Engineer: The target is a MarR family DNA-binding transcriptional regulator from Cytophagales, possibly one domain of it: MPKEEFNPLALKEQICFPIYATSRLITRLYQPLLDEIGLTYTQYLVMMVLWENDNQKVTEIGNRLFLNTNTLTPLLNKLIQKKLISKQRDESDERAFIVTLSEEGKAMKTSAECIPEKLAQSVDIPLEEVALVKSAMWKFLNSVRD

The starting antibody Fv, numbered sequentially along each chain, is: VH: QVQLQESGPGLVKPSETLSLTCTVSGFSPSTSAVHWVRQAPGKGLEWLGVIIEAEFTYYNTPFTSRLTISVDTSKNQFSLKLSSVTAADTAVYYCARSDTGAMNHWGQGTLVTVSS VL: EIVLTQSPDFQSVTPKEKVTITCRASQSVFKKLHWYQQKPDQSPKLLIKHATESASGIPSRFSGSGSGTDFTLTINSLEAEDAATYYCQQTNGLKITFGQGTKLEIK

This is the structural model for those sequences.
């Protein structure tokens, strides 16, 4: 089968397309769950970073999420408008801004705790395979981010 | 040929930590899902948690603050630690291996009594 | 939390009868529902996996059916050795739950 008969560009043969499609479709599955707490997926990611460790620099949040400051700043402004976070200049570094959870932002963590389990319940994949997929995706991600 | 066997002290004092081991053979701990399940006398089965591929742990919600599940793959041993025990933690404790979610091999179970 | 409710809690049955035990899940678990038999002073034994598939070595009188939220375990011709407690178990998501159990006794 010459190049035209054997198609190395067939969509089904591509490893990267399932990764891309899964990312889009999983984000869609999140949205009904996140609507209950009033967040988009990317806003939820910012909140998860802060729920792990509050009082982080904007640059630190960006590094955790693979987002540059230009992409992150509009997200932070929306979360400030929702009164879930505040942003203030770092006392020890005048060029840096610190992002801090509000009381409403801290309280939202409890409402969000069920979301990962509910998402997992919405897909027909065995528990053991969910764990394997997570492991494989992190290996792939770590391989390309360096 | 798959075997699991629980071991540990049969009596634990209130407020102390319950520690159990599950020794396995006939399969690799690093490629398996192993659960802990308990059963209070005369009661039903209660899932405690699982460790998958010797790395990923998931716990039943009431136990997240008290329960640790771990594995030593070089010894083929899984461990359960449950802190701050009370009489309500008296039960037979099982370890079980699962395949695609179904627990197809179980240990014999070991009774742990929490008593002053 | 996905709650599994079995019915009945207890049944006294005559050998050779057909026995039906139900398990209702509080939300869909697809076919990630499994059945176990536990005889007194023994470990649980897997009977049916994935709602309908017999486990290795299980007598053909045991069968499972259902999907989603409603599941049934059937014993088509009860034998004396089938006196036991039966549990359903779901494995949908990251956390596992068991039903409360159904105890069968022989008349």
């Amino acid at each position: 089968m010459p190049k035209e008969e054997f198609n190395p560009l067939a969509l089904k043969e591509q490893i990267c397309f399932p990764i891309y499609a899964t990312s889009r479709l999983i984000t869609r599955l999140y949205q009904p769950l996140l609507d209950e707490i009033g967040l988009t997926y990317t806003q939820y990611l910012v909140m998860m970073v802060l729920w792990e460790n509050d009082n982080q620099k904007v640059t630190e949040i960006g590094n955790r999420l693979f987002l540059n400051t230009n992409t992150l700043t509009p997200l932070l402004n929306k979360l400030i408008q929702k009164k879930l976070i505040s942003k203030q200049r770092d006392e020890s570094d005048e060029r840096a801004f610190i992002v801090t959870l509000s009381e409403e932002g801290k309280a939202m963590k409890t409402s969000a705790e069920c979301i990962p389990e509910k998402l997992a319940q919405s897909v027909d994949i065995p528990l053991e395979e969910v764990a394997l997929v997570k492991s494989a995706m992190w290996k792939f991600l770590n391989s390309v981010r360096d | 040929q798959v075997q699991l066997q629980e071991s540990g002290p049969g009596l634990v004092k209130p407020s102390e930590t319950l520690s159990l081991t599950c020794t396995v053979s006939g399969f690799s701990p690093s490629t398996s899902a192993v659960h802990w399940v308990r059963q209070a006398p005369g009661k039903g089965l209660e899932w405690l948690g699982v460790i998958i591929e010797a790395e990923f742990t998931y716990y039943n919600t009431p136990f997240t603050s008290r329960l640790t599940i771990s594995v030593d793959t070089s010894k083929n041993q899984f461990s359960l630690k449950l802190s701050s025990v009370t009489a309500a933690d008296t039960a037979v404790y099982y370890c079980a291996r699962s395949d695609t979610g179904a627990m197809n091999h179980w240990g014999q179970g070991t009774l742990v009594t929490v008593s002053s | 939390e996905i709650v599994l409710t079995q019915s009945p809690d207890f049944q006294s049955v005559t050998p050779k009868e057909k026995v039906t035990i139900t398990c209702r899940a509080s939300q869909s678990v697809f076919k990630k529902l499994h059945w176990y038999q536990q005889k007194p002073d023994q470990s649980p034994k897997l009977l049916i996996k994935h709602a309908t598939e017999s486990a290795s070595g299980i007598p053909s009188r045991f069968s499972g059916s259902g999907s989603g939220t409603d599941f049934t375990l059937t014993i088509n011709s009860l034998e004396a050795e089938d006196a036991a407690t039966y549990y359903c178990q779901q494995t949908n998501g990251l956390k596992i739950t068991f039903g409360q159990g159904t105890k069968l006794e022989i008349k």

Analyst: All structures and binding effects here are computational predictions, not experimental measurements.

Engineer: In CDR-L3, VL Gly93 only grazes the target's Glu117, Ala120, Gln121 and Leu127. True or false: VL G93P makes the antibody a weaker binder.

Analyst: True, it is predicted to become far weaker, so the starting design remains the incumbent. No reliable bound arrangement emerges. Proline restricts the backbone and adds a ring, so the loop may need glycine's flexibility or small size.

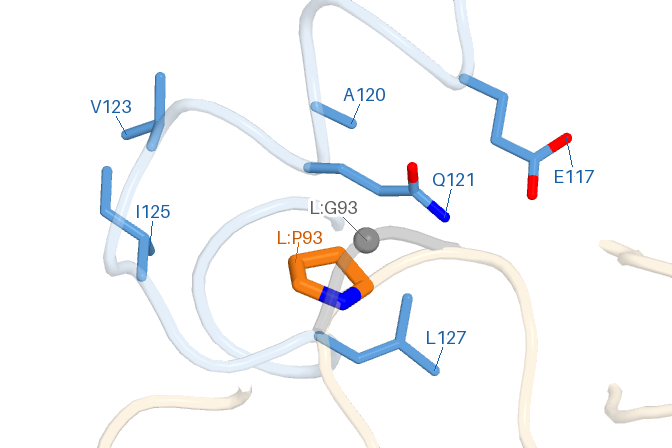
VL G93P is shown with the old residue in gray, the new in orange, and target residues including Glu117, Ala120, Gln121 and Leu127 in blue. Here and below, any dashes link polar atoms that lie close in one sampled model; the text follows the consensus of the predictions, so the two can differ.

Engineer: Next door, VL Leu94 rests against target Ala120 and hydrogen-bonds through its backbone to Glu117. Is binding preserved, improved, or reduced following VL L94Q?

Analyst: Improved, by prediction, and this design becomes the incumbent. Glutamine keeps both contacts, although the backbone hydrogen bond from VH Thr100 to target Glu128 disappears. A polar side chain may suit the surroundings of Glu117, but the contacts do not explain the gain.

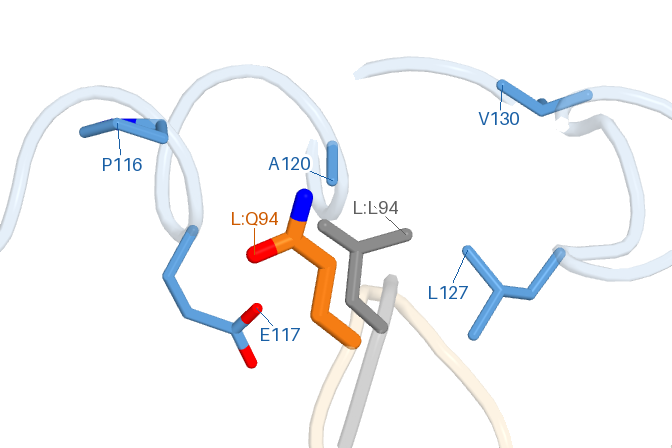
VL L94Q is shown near target Pro116, Glu117, Ala120 and Leu127.

Engineer: VH Ser98, in CDR-H3, hydrogen-bonds to target Glu128. Does the VH S98N design bind less well than the incumbent?

Analyst: Yes, far less well in the prediction, so serine stays. The complex is too uncertain to assign contacts. Asparagine can also donate a hydrogen bond, but its larger amide probably cannot fit where the short hydroxyl meets the carboxylate.

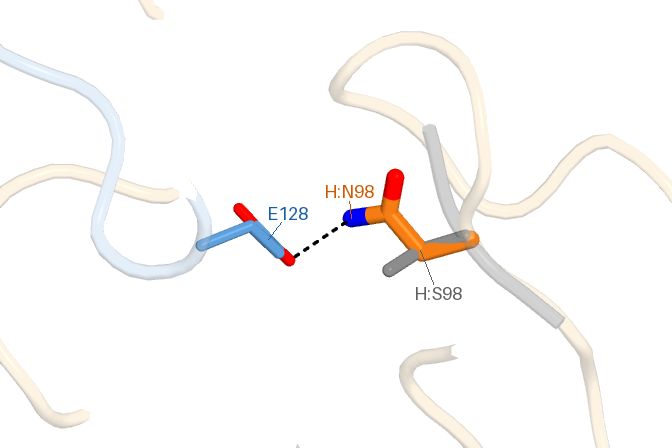
VH S98N is shown with target Glu128.

Engineer: VL Lys32, in CDR-L1, hydrogen-bonds to the backbone of Val123 and Ile125 in a target loop, and lies against Asp124 and Ile125. Could VL K32Y weaken the interaction?

Analyst: Yes, it is expected to weaken it, and lysine is kept. Tyrosine hydrogen-bonds to the backbone and side chain of target Asp124 and touches Asp124, Ile125 and Pro126. Elsewhere, VL Gln94 reaches target Leu127, while VH Thr100 loses target Pro126. The rigid ring may shift how the antibody sits on this loop.

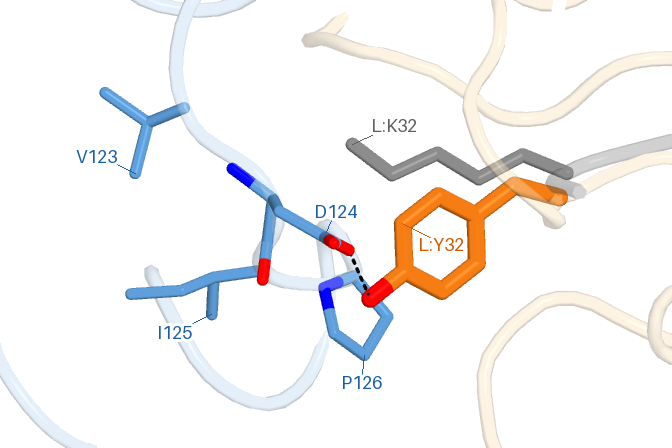
VL K32Y is shown beside target Val123, Asp124, Ile125 and Pro126.

Engineer: VL Phe30, also in CDR-L1, lies across target Ser122, Val123 and Asp124. True or false: VL F30R weakens binding.

Analyst: True, the predicted loss is large, and the incumbent stands. The design has no dependable placement on the target. Arginine could in principle pair with Asp124, but this patch seems to favor a flat, nonpolar ring over a flexible, charged chain.

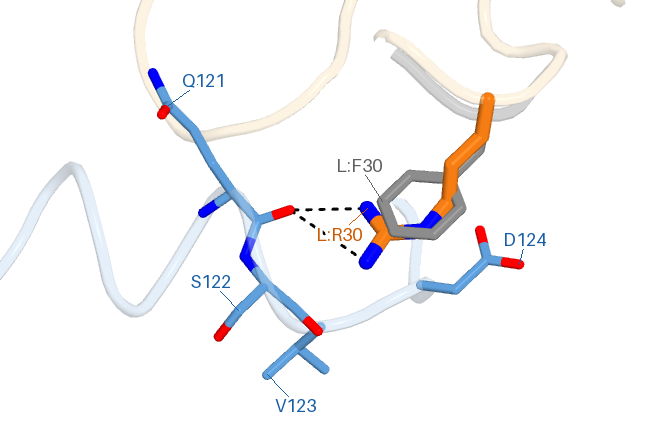
VL F30R is shown with target Gln121, Ser122, Val123 and Asp124.

Engineer: VL Ile96, in CDR-L3, makes no consistent contact with the target. Is binding preserved, improved, or reduced following VL I96F?

Analyst: Predicted binding improves, so the change joins VL L94Q in the incumbent. Phenylalanine reaches target Leu127, probably filling space that isoleucine leaves open. The backbone bond from VH Thr100 to target Glu128 also returns. VH Asp99 now sits near that glutamate, a pairing of like charges that the gains apparently outweigh.

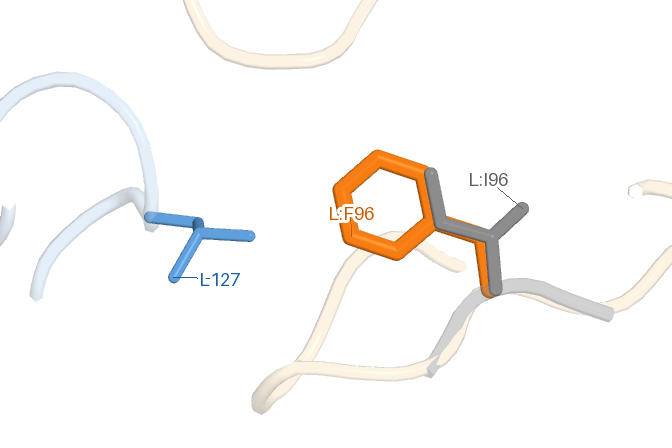
VL I96F is shown with target Leu127.

Engineer: VH Thr100, in CDR-H3, touches target Pro126 as well as making that backbone bond to Glu128. Does the VH T100L design bind less well than the incumbent?

Analyst: No, it is computed to bind about as well, and threonine stays. Leucine retains both contacts and adds one with target Glu129. The backbone bond needs no particular side chain, and extra nonpolar surface against a charged residue probably offers little.

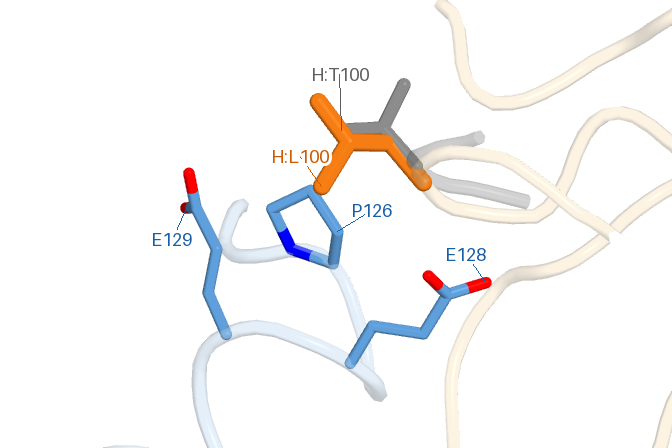
VH T100L is shown near target Pro126, Glu128 and Glu129.

Engineer: In CDR-H2, VH Ile52 sits against Leu127, Glu128 and Ala131 on a target helix. Could VH I52K weaken the interaction?

Analyst: Yes, the prediction is much weaker binding, with no convincing bound structure, so the change is dropped. Despite the nearby Glu128, lysine would likely bury its charge against Leu127 and Ala131 while giving up isoleucine's hydrophobic fit.

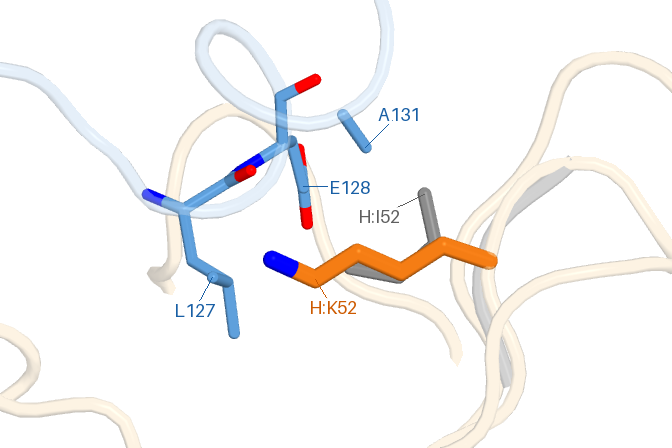
VH I52K is overlaid on the incumbent's pose, with target Leu127, Glu128 and Ala131.

Engineer: VH Gly101, in CDR-H3, uses its backbone to hydrogen-bond to target Glu128. True or false: VH G101K makes a weaker binder.

Analyst: True, it is modelled as weaker, and glycine remains. Lysine finds no stable partner on the target. VH Thr100 loses both Pro126 and Glu128 of the target, and VH Asp99 is no longer close to Glu128. The added side chain probably displaces the loop, costing more than any relief of charge repulsion returns.

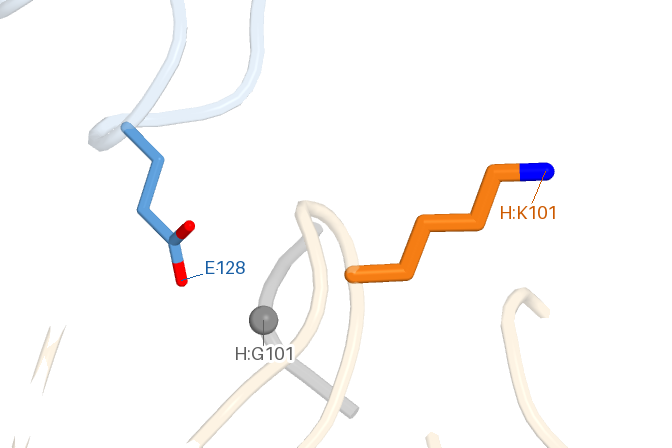
VH G101K is shown with target Glu128.

Engineer: VL Lys32 still bonds to the target backbone at Val123 and Ile125 and leans on Asp124 and Ile125. Is binding preserved, improved, or reduced following VL K32Q?

Analyst: Preserved, according to the prediction, which leaves the incumbent in place. Glutamine trades those contacts for a hydrogen bond to target Asp124. That suggests neither the positive charge nor lysine's backbone partners are essential when another slender, polar side chain can reach the loop.

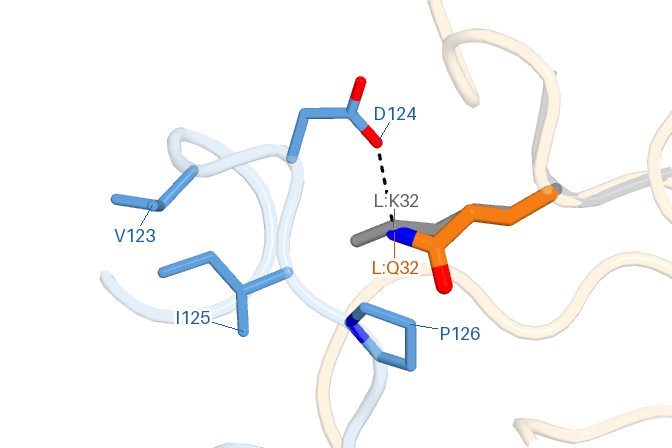
VL K32Q is shown beside target Val123, Asp124, Ile125 and Pro126.

Engineer: VL Asn92, in CDR-L3, rests on target Gln121 and hydrogen-bonds to its backbone. Does the VL N92T design bind less well than the incumbent?

Analyst: Yes, it is predicted to bind less well, so asparagine is retained. Threonine still touches Gln121 but loses the hydrogen bond, perhaps for lack of reach. VL Lys32 gains a salt bridge to target Asp124, and VH Asp99 no longer sits near target Glu128, yet these apparently do not compensate.

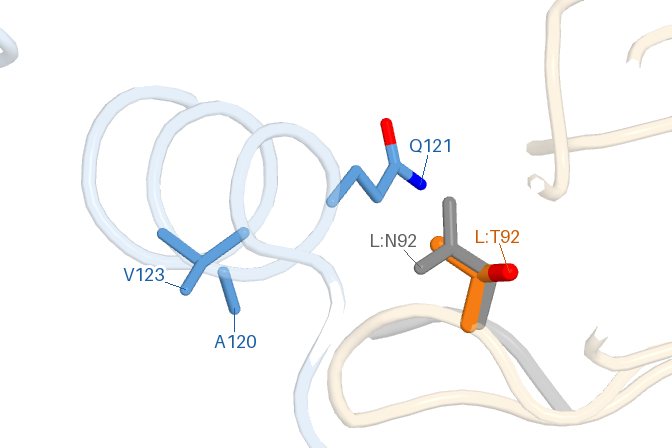
VL N92T is shown with target Ala120, Gln121 and Val123.

Engineer: VH Glu53, in CDR-H2, lies against target Leu132. Could VH E53L weaken the interaction?

Analyst: Unlikely; it is expected to strengthen it, and the incumbent now carries this change with VL L94Q+I96F. Leucine contacts both Ala131 and Leu132 of the target, and the close approach of VH Asp99 to target Glu128 is gone. The likely benefit is that a nonpolar patch of helix now meets a nonpolar side chain in place of a carboxylate.

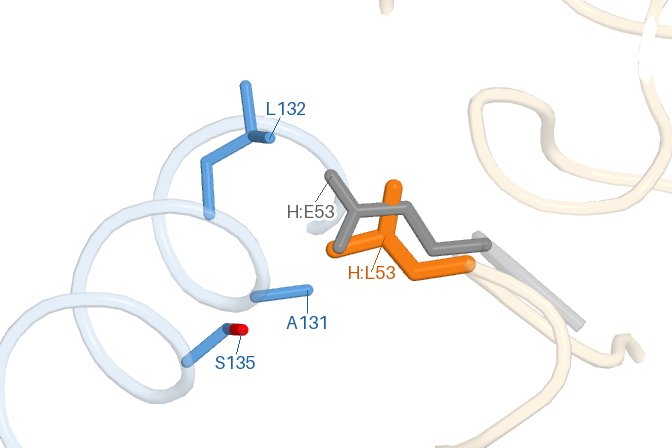
VH E53L is shown near target Ala131, Leu132 and Ser135.

Engineer: In this incumbent, VH Thr100 still touches target Pro126 and bonds through its backbone to Glu128. True or false: VH T100S weakens binding.

Analyst: False; computed binding barely shifts, and the incumbent is unchanged. Serine keeps both contacts, while VH Asp99 comes close to target Glu128 again. With serine and leucine both tolerated, the position seems to contribute mainly through its backbone.

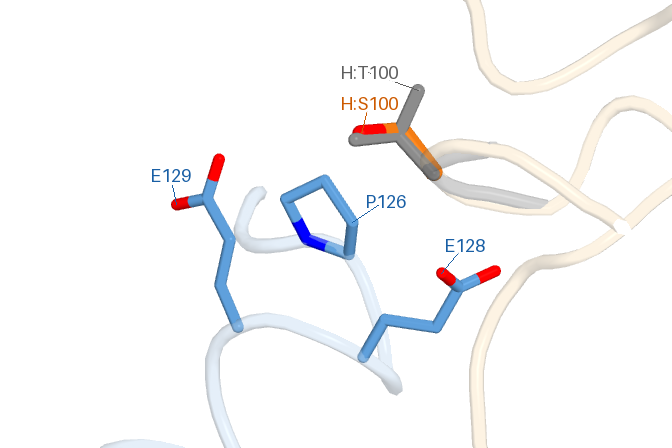
VH T100S is shown with target Pro126, Glu128 and Glu129.

Engineer: VH Ala33, in CDR-H1, sits against target Glu128. Is binding preserved, improved, or reduced following VH A33M?

Analyst: Reduced, in the prediction, so alanine stays. Methionine touches target Leu127 as well as Glu128, so the contacts alone do not account for the loss. A long side chain may crowd the space where Glu128 meets CDR-H3.

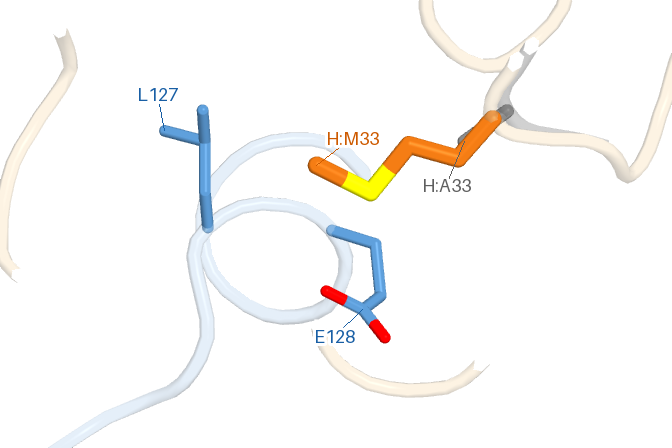
VH A33M is shown beside target Leu127 and Glu128.

Engineer: VL Lys32 retains its bonds to the backbone of target Val123 and Ile125 and its contact with Asp124 and Ile125. Does the VL K32T design bind less well than the incumbent?

Analyst: Yes, less well as modelled, and lysine is kept. Threonine only brushes target Asp124. Taken with glutamine and tyrosine, this suggests the position needs both reach and flexibility: threonine looks too short, and tyrosine too bulky or rigid.

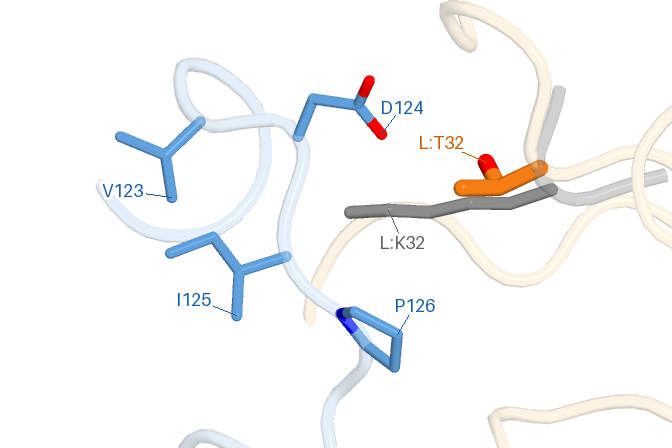
VL K32T is shown with target Val123, Asp124, Ile125 and Pro126.

Engineer: Which design ranks highest overall?

Analyst: The one combining VH E53L with VL L94Q+I96F. It is predicted to bind far better than the starting design, and its interface is modelled with confidence: VH: QVQLQESGPGLVKPSETLSLTCTVSGFSPSTSAVHWVRQAPGKGLEWLGVIILAEFTYYNTPFTSRLTISVDTSKNQFSLKLSSVTAADTAVYYCARSDTGAMNHWGQGTLVTVSS VL: EIVLTQSPDFQSVTPKEKVTITCRASQSVFKKLHWYQQKPDQSPKLLIKHATESASGIPSRFSGSGSGTDFTLTINSLEAEDAATYYCQQTNGQKFTFGQGTKLEIK

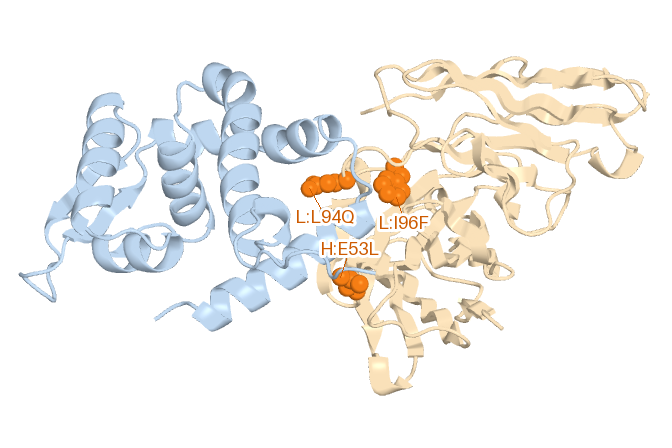
The whole final complex is shown with the target in pale blue, the antibody in pale orange, and the side chains of VH E53L and VL L94Q+I96F as orange spheres.

Engineer: What does this target want from a binder?

Analyst: The predictions favor hydrophobic cover for the target helix bearing Leu127, Ala131 and Leu132, supplied by VH Ile52, Leu53, Phe56 and Tyr58 and by VL Phe96. Around target Glu128 they favor small residues: VH Ala33 alongside it, the hydroxyl of VH Ser98, and the backbones of VH Thr100 and Gly101. Of those, only VH position 100 tolerates the alternatives tried.

Along the target stretch from Glu117 to Ile125, they favor an aromatic ring at VL 30, a long, flexible polar chain at VL 32, asparagine at VL 92 to reach the backbone of target Gln121, glycine at VL 93, and glutamine over leucine at VL 94.

They disfavor extra bulk at VH 33, 98 or 101, proline at VL 93, and threonine where a longer side chain reaches the target backbone. They also argue against adding positive charge simply because the site is acidic: at VL 30, VH 52 and VH 101, it lowers predicted binding, probably because shape and packing matter more there.